# Designing a nanobody against ADP-ribosylation/crystallin J1

The target, ADP-ribosylation/crystallin J1: MRLFRPVGQAELDLIAKADYREFPPRLPEQPIFYPVLNEKYAREIAEKWNKKSADSGYAGYVTSFEIDDAYISQFDVQTVGAAYHKEFWIPAEVLAEFNRHIIGKIEVI

The starting nanobody, numbered sequentially: QVQLQESGGGLVQAGGSLRLSCAVSGIDISYANMYWYRQAPGKQRELVAIILANGQLYYADSAKGRFTISRDNTKNTVYLQMDNLKPEDTAVYYCNAELHPQRYWGQGTQVTVSS

Predicted complex (target, then binder):
């Protein structure tokens, strides 16, 4: 399954440091990792939120990656607002396992 | 115009109980992921408990078995029941609401546990 994640500058730098293989561990105040199911939603967040946020370094990038279908099927899809606002709610404590099921590299698109 | 108002803090003896409330206005918490954090003087803010909009619950090790997070969507309010309180639970307790990607913080309520 192909998923998307909007990121700020600090998160992108850490992804690059991991050779585009992994998302970084969550900050203590960010206990949920939010991959999204479509590019339109990810771009909307990057443009309307990340680029306006000091915590994101006033920068927004869209990442895209493949995740193992059998692995991701254990999580429920959440819809928040509009019908295309589909995302997963991944607890920070399982993010290391989530990363091990990423297929190939995380791409900046 | 989103506001989170914590209440229910105060002074309590060790072994006692408190119930914190977080009244929310400006968003419908039935769609939000809700959190309690705490911060002791000179320490970093730490996660205490999570209640996701889908009903899933998570607790920090320090809270497990003693604290219970709950919500009442009809009152747009989140609670933290704290039992068997210890002096090390002394902190300012903060409510947080997340409607991804937006996050909203309350002002905090002081909890002081005396020996």
């Amino acid at each position: 399954m192909r998923l998307f994640r909007p990121v700020g500058q600090a998160e992108l730098d850490l992804i690059a440091k991991a050779d585009y293989r992994e998302f970084p561990p969550r900050l203590p105040e960010q206990p949920i990792f939010y991959p999204v199911l479509n590019e339109k939603y990810a771009r909307e967040i990057a443009e309307k939120w990340n680029k306006k946020s000091a915590d994101s370094g006033y920068a927004g990038y869209v990442t895209s990656f493949e995740i193992d279908d059998a692995y991701i099927s254990q999580f429920d899809v959440q819809t928040v607002g509009a019908a295309y606002h589909k995302e997963f709610w991944i607890p920070a404590e399982v993010l290391a396992e989530f990363n091990r099921h990423i297929i190939g590299k995380i791409e900046v698109i | 115009q989103v506001q989170l108002q914590e209440s229910g803090g105060g002074l309590v003896q060790a072994g006692g109980s408190l119930r914190l409330s977080c009244a929310v206005s400006g968003i419908d918490i039935s769609y939000a992921n809700m959190y309690w954090y705490r911060q002791a003087p000179g320490k970093q803010r730490e996660l205490v408990a999570i209640i996701l909009a889908n009903g899933q619950l998570y607790y920090a090790d320090s809270a497990k078995g003693r604290f219970t997070i709950s919500r009442d969507n009809t009152k747009n309010t989140v609670y933290l029941q704290m039992d068997n309180l210890k002096p090390e639970d002394t902190a300012v307790y903060y409510c947080n609401a997340e409607l991804h990607p937006q996050r909203y913080w309350g002002q905090g309520t002081q909890v002081t546990v005396s020996s």

Every binding outcome here is computed from predicted structures, and neither structures nor outcomes are measured.

## Step 1: A53Y + Q102Y

If A53Y + Q102Y goes ahead, the starting design is predicted to remain by far the better binder. A53 originally rests against target W89, while Q102 grazes target W49. The variant has no reliable pose, perhaps because tyrosine crowds the interface.

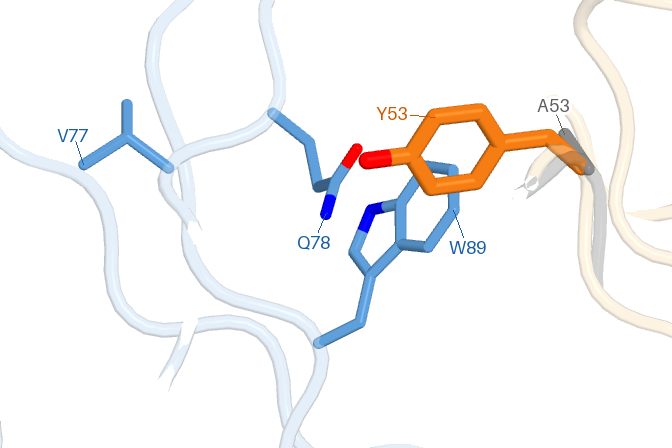
A53Y is overlaid on the earlier pose, with the old side chain gray, the new orange, and target V77, Q78 and W89 blue. These views use one predicted model apiece and draw its polar contacts as dashes; a bond that most other predictions lack is treated as absent in the text.

## Step 2: N33H + P101Q

When you introduce N33H + P101Q, predicted affinity rises, and both carry forward. H33 keeps the hydrogen bond to target Y34 and adds packing against it and I32. Q101 trades contact with target W49 for P6 and Y34, hydrogen-bonding to the latter's backbone as proline's side chain cannot. Either mutation could be responsible.

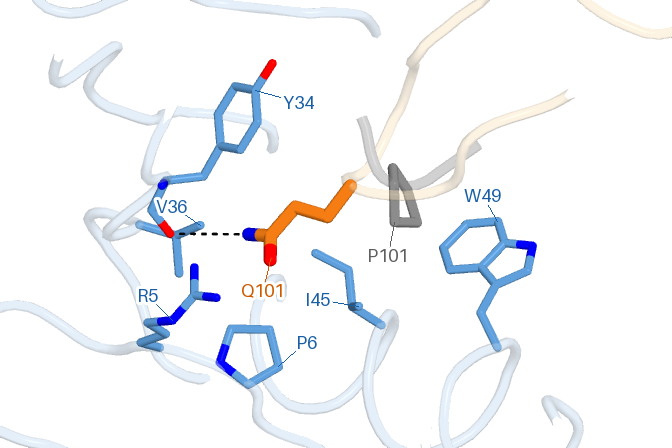
P101Q appears among target P6, Y34, I45 and W49.

## Step 3: Y31T + L52D

With Y31T + L52D, the binder likely ranks far below the best design so far. Y31 covers target V80 and G81 beforehand, and L52 meets target W89. No dependable pose emerges; a smaller side chain and a charge plausibly suit these nonpolar surfaces poorly.

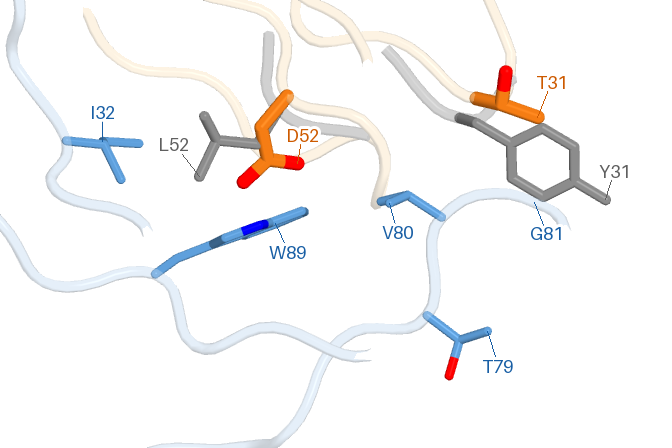
Y31T + L52D is shown with target V80, G81 and W89.

## Step 4: R103Y + Y104M

Make R103Y + Y104M, and the best design so far is expected to stay well ahead. Position 103 exchanges a hydrogen bond to target E29's backbone for packing on Q30, while 104 loses its faint touch on target W49. Binder R45's salt bridge to target E29 also disappears, suggesting a loosened polar anchor.

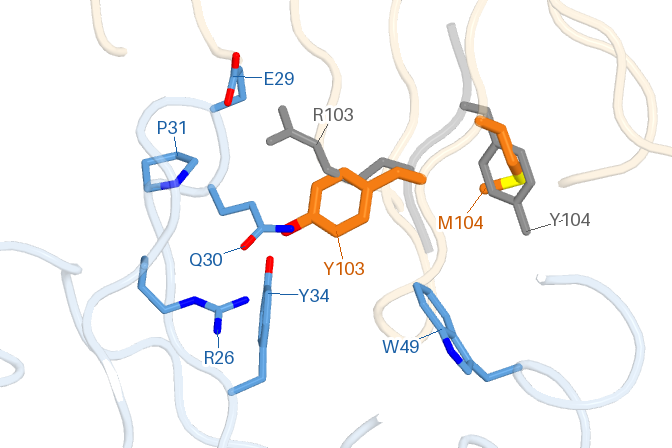
R103Y + Y104M appears beside target E29, Q30 and W49.

## Step 5: I50V + N54V

Put in I50V + N54V, and computed affinity falls sharply. V54 still meets target W89, but the shorter V50 loses a marginal contact with target P31. Indirect losses may matter too: binder L52 leaves W89, and binder R45's salt bridge breaks.

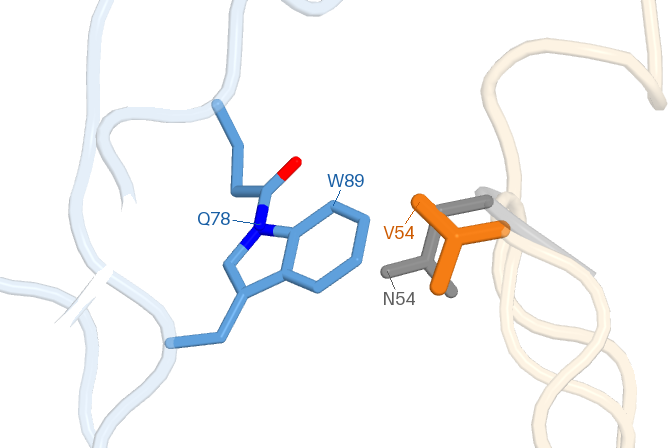
N54V is drawn with target Q78 and W89.

## Step 6: E98M + Y104K

With E98M + Y104K, predicted binding drops far below the best design so far. Methionine cannot reproduce E98's hydrogen bond to target Y34, a plausible cost, whereas Y104 only brushes target W49. Without a trustworthy pose, that explanation stays tentative.

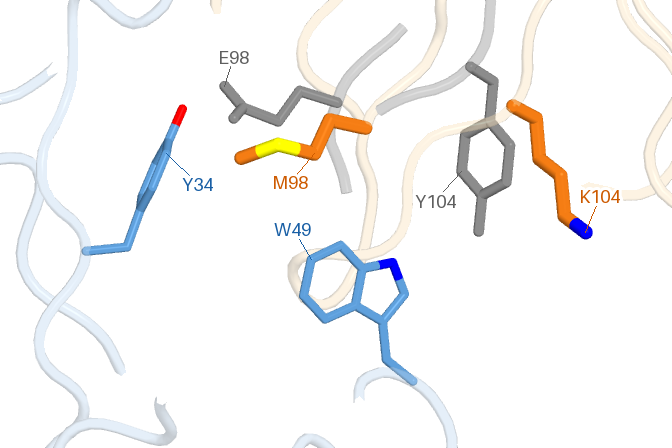
E98M + Y104K is shown near target Y34 and W49.

## Step 7: Y31M + I50V

If Y31M + I50V goes in, the best design so far keeps a wide predicted lead. Flexible methionine only skims target V80 and G81, where tyrosine's flat ring packs, and V50 again misses target P31. Both changes seem to thin the packing.

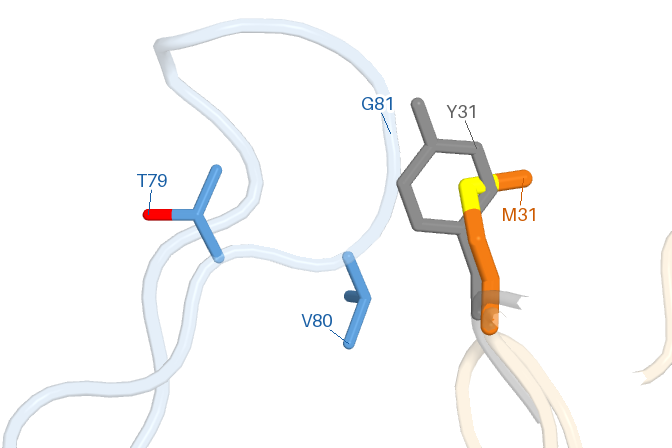
Y31M appears with target T79, V80 and G81.

## Step 8: H33N + A53R

When you add H33N + A53R, modelled affinity falls steeply. N33 keeps the hydrogen bond to target Y34 but packs less, while R53 gains one to target T79's backbone. Binder L99 and Q101 lose target V80 and P6 respectively, so accommodating arginine may shift the nanobody.

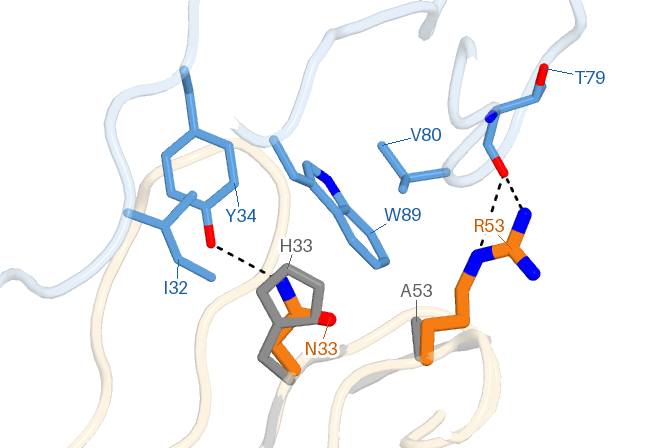
H33N + A53R is drawn with target Y34, T79 and W89.

## Step 9: H33R + Y35R

With H33R + Y35R, the binder likely trails the best design so far badly. R33 gains a salt bridge to target E87, but R35 gives up packing on target P31, and binder Y37 and R45 lose their bonds to target E29. The new charge pair apparently cannot compensate.

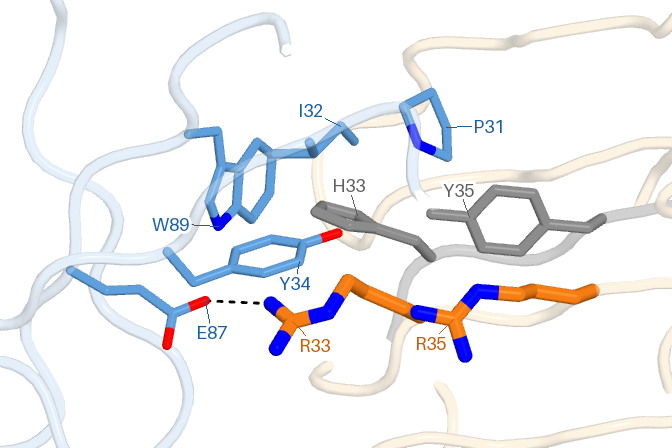
H33R + Y35R appears among target P31, Y34 and E87.

## Step 10: L52F + A53Y

Make L52F + A53Y, and the best design so far remains much stronger in the prediction. Both original residues lie against target W89, and the variant cannot be placed confidently. Two aromatic rings may be too bulky here.

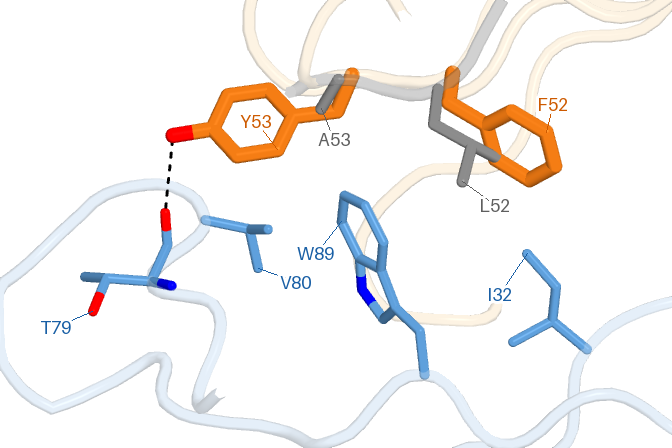
L52F + A53Y is shown with target I32, V80 and W89.

## Step 11: Y31R + Y35V

Introduce Y31R + Y35V, and expected affinity plunges. The mutations remove rings that sit on target V80 and G81 (Y31) and P31 (Y35). Lost packing is a reasonable guess, though there is no reliable pose to inspect.

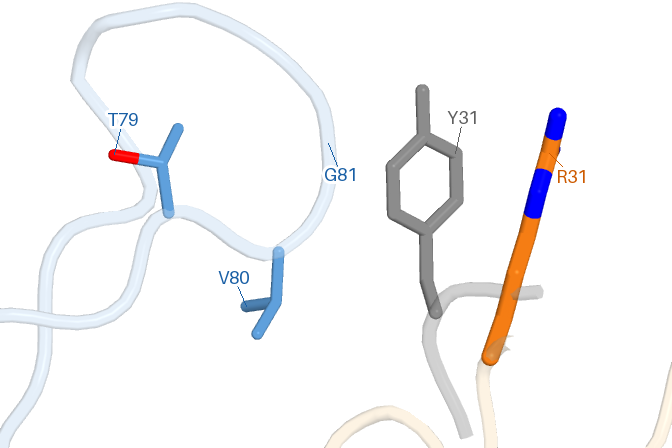
Y31R is drawn beside target T79, V80 and G81.

## Step 12: Y31F + Y35H

With Y31F + Y35H, the binder is predicted to rank far beneath the best design so far. Yet F31 still covers target V80 and G81, and H35 still meets target P31. The contacts do not explain this drop.

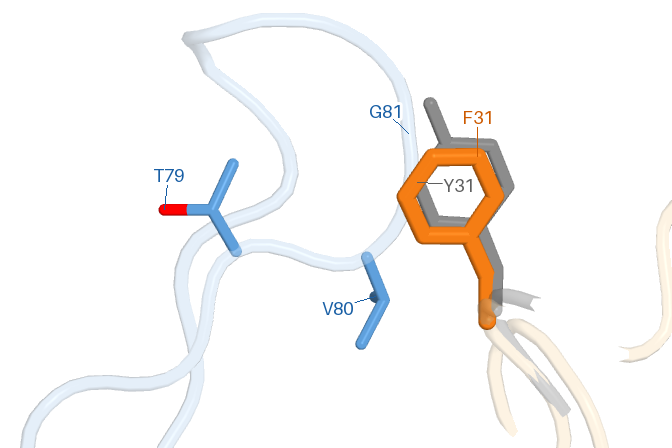
Y31F appears beside target T79, V80 and G81.

## Step 13: H33N + L99H

If H33N + L99H goes ahead, it is predicted to outperform the best design so far, so both are kept. N33 retains the hydrogen bond to target Y34 with less packing, and position 99 loses target V80. New packing of binder R45 and R103 on target E29 and Q30 may compensate. Since H33N is tolerated here, A53R looks the likelier problem in step 8.

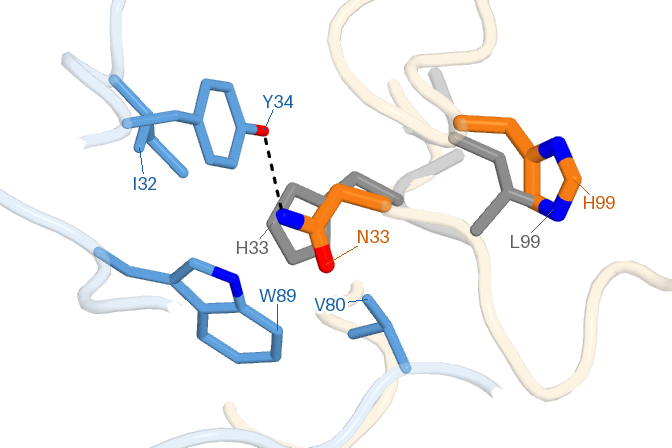
H33N + L99H is shown with target I32, Y34, V80 and W89.

## Step 14: R103N + Y104I

When you put in R103N + Y104I, predicted affinity falls. R103 packs against target Q30, whereas the shorter asparagine only grazes E29 and Q30, and I104 loses a light touch on target W49. Reduced reach may be the cost.

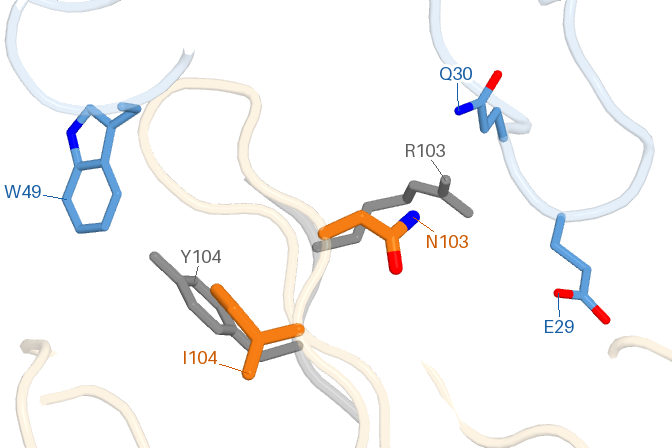
R103N + Y104I appears with target E29, Q30 and W49.

## Step 15: L52P + A53S

With L52P + A53S, the binder likely lands far behind the best design so far. P52 preserves contact with target W89, but S53 scarcely reaches that ring. Proline may distort the loop, and polar serine may suit the surface less than alanine.

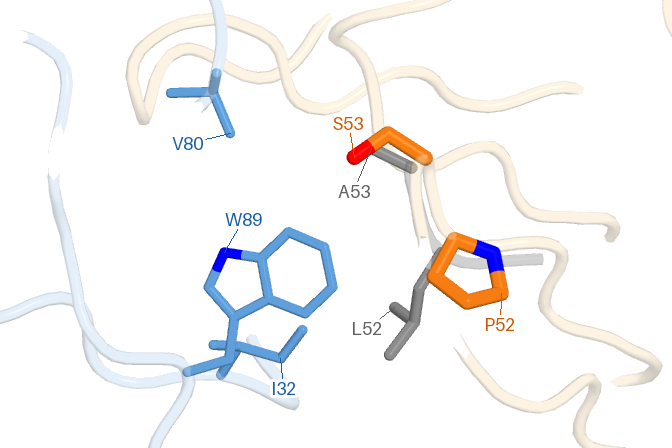
L52P + A53S is drawn with target I32, V80 and W89.

## Step 16: Y35I + H99L

Make Y35I + H99L, and the result is expected to bind better than the best design so far, which it replaces. I35 keeps tyrosine's contact with target P31, now joined by binder L47 and I50, while L99 regains target V80. Better hydrophobic packing at either site could explain the gain.

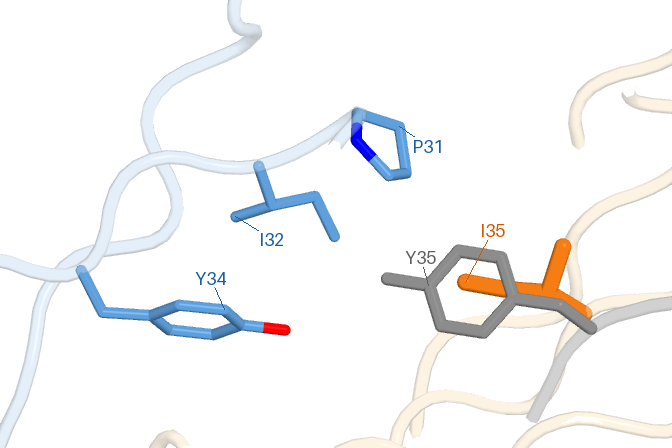
Y35I appears with target P31, I32 and Y34.

## Step 17: I35Y + R103Q

Add I35Y + R103Q, and computed affinity roughly holds, so neither is adopted. Y35 still meets target P31, and Q103 reproduces arginine's hydrogen bond to target E29's backbone. That bond may matter more than the charge.

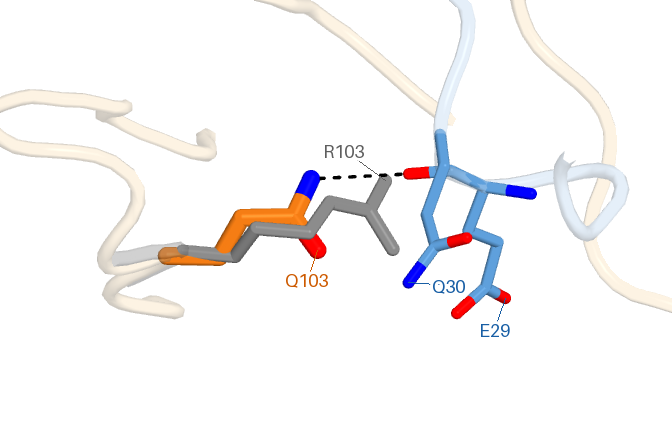
R103Q is shown beside target E29 and Q30.

## Step 18: L99I + Q101R

With L99I + Q101R, the binder likely ranks far below the best design so far. Beforehand, L99 touches target V80, and Q101 nestles among target P6, Y34 and I45. The variant's pose is uncertain; arginine's size and charge, or isoleucine's branching, may fit poorly.

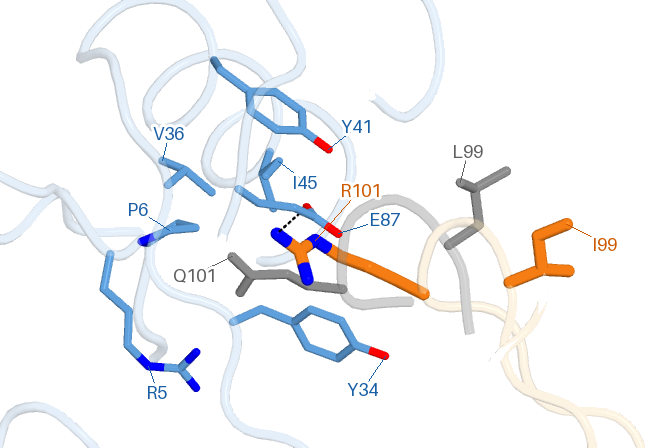
L99I + Q101R appears among target P6, Y34, Y41 and I45.

## What this target wants

The best design overall comes from step 16: QVQLQESGGGLVQAGGSLRLSCAVSGIDISYANMIWYRQAPGKQRELVAIILANGQLYYADSAKGRFTISRDNTKNTVYLQMDNLKPEDTAVYYCNAELHQQRYWGQGTQVTVSS

Its net changes are Y35I + P101Q, and it is predicted to bind far better than the start.

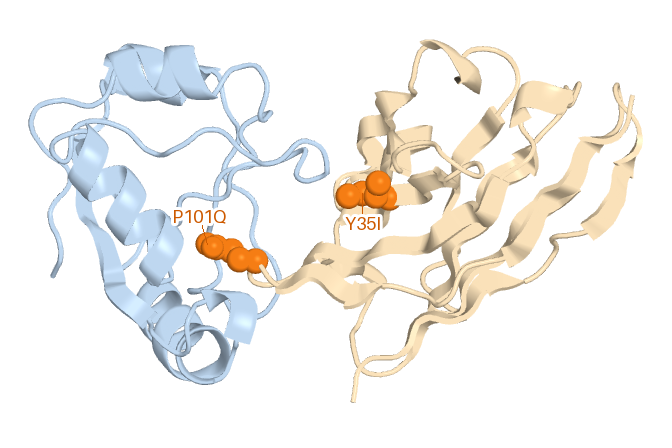
The final complex shows the target in pale blue and the binder in pale orange, with Y35I and P101Q as orange spheres.

The predictions favor hydrogen-bonding partners around target Y34: asparagine or histidine at binder position 33, glutamate at 98 and glutamine at 101. Every improved design carries Q101, although it is never tested alone.

Nearby, they favor close nonpolar packing. Binder I35 (or tyrosine), L47 and I50 surround target P31; binder L52 and A53, alongside N54, meet target W89; and binder Y31 and L99 cover target V80. Binder H100 also packs there and hydrogen-bonds to target Y41.

At target E29, they favor keeping binder R45's salt bridge and the backbone hydrogen bonds from Y37 and a long donor at 103, arginine or glutamine.

Because the mutations come in pairs, individual blame is uncertain, but the predictions discourage bulk at binder position 53, shortening I50, replacing Y31 and adding charge against the nonpolar patches.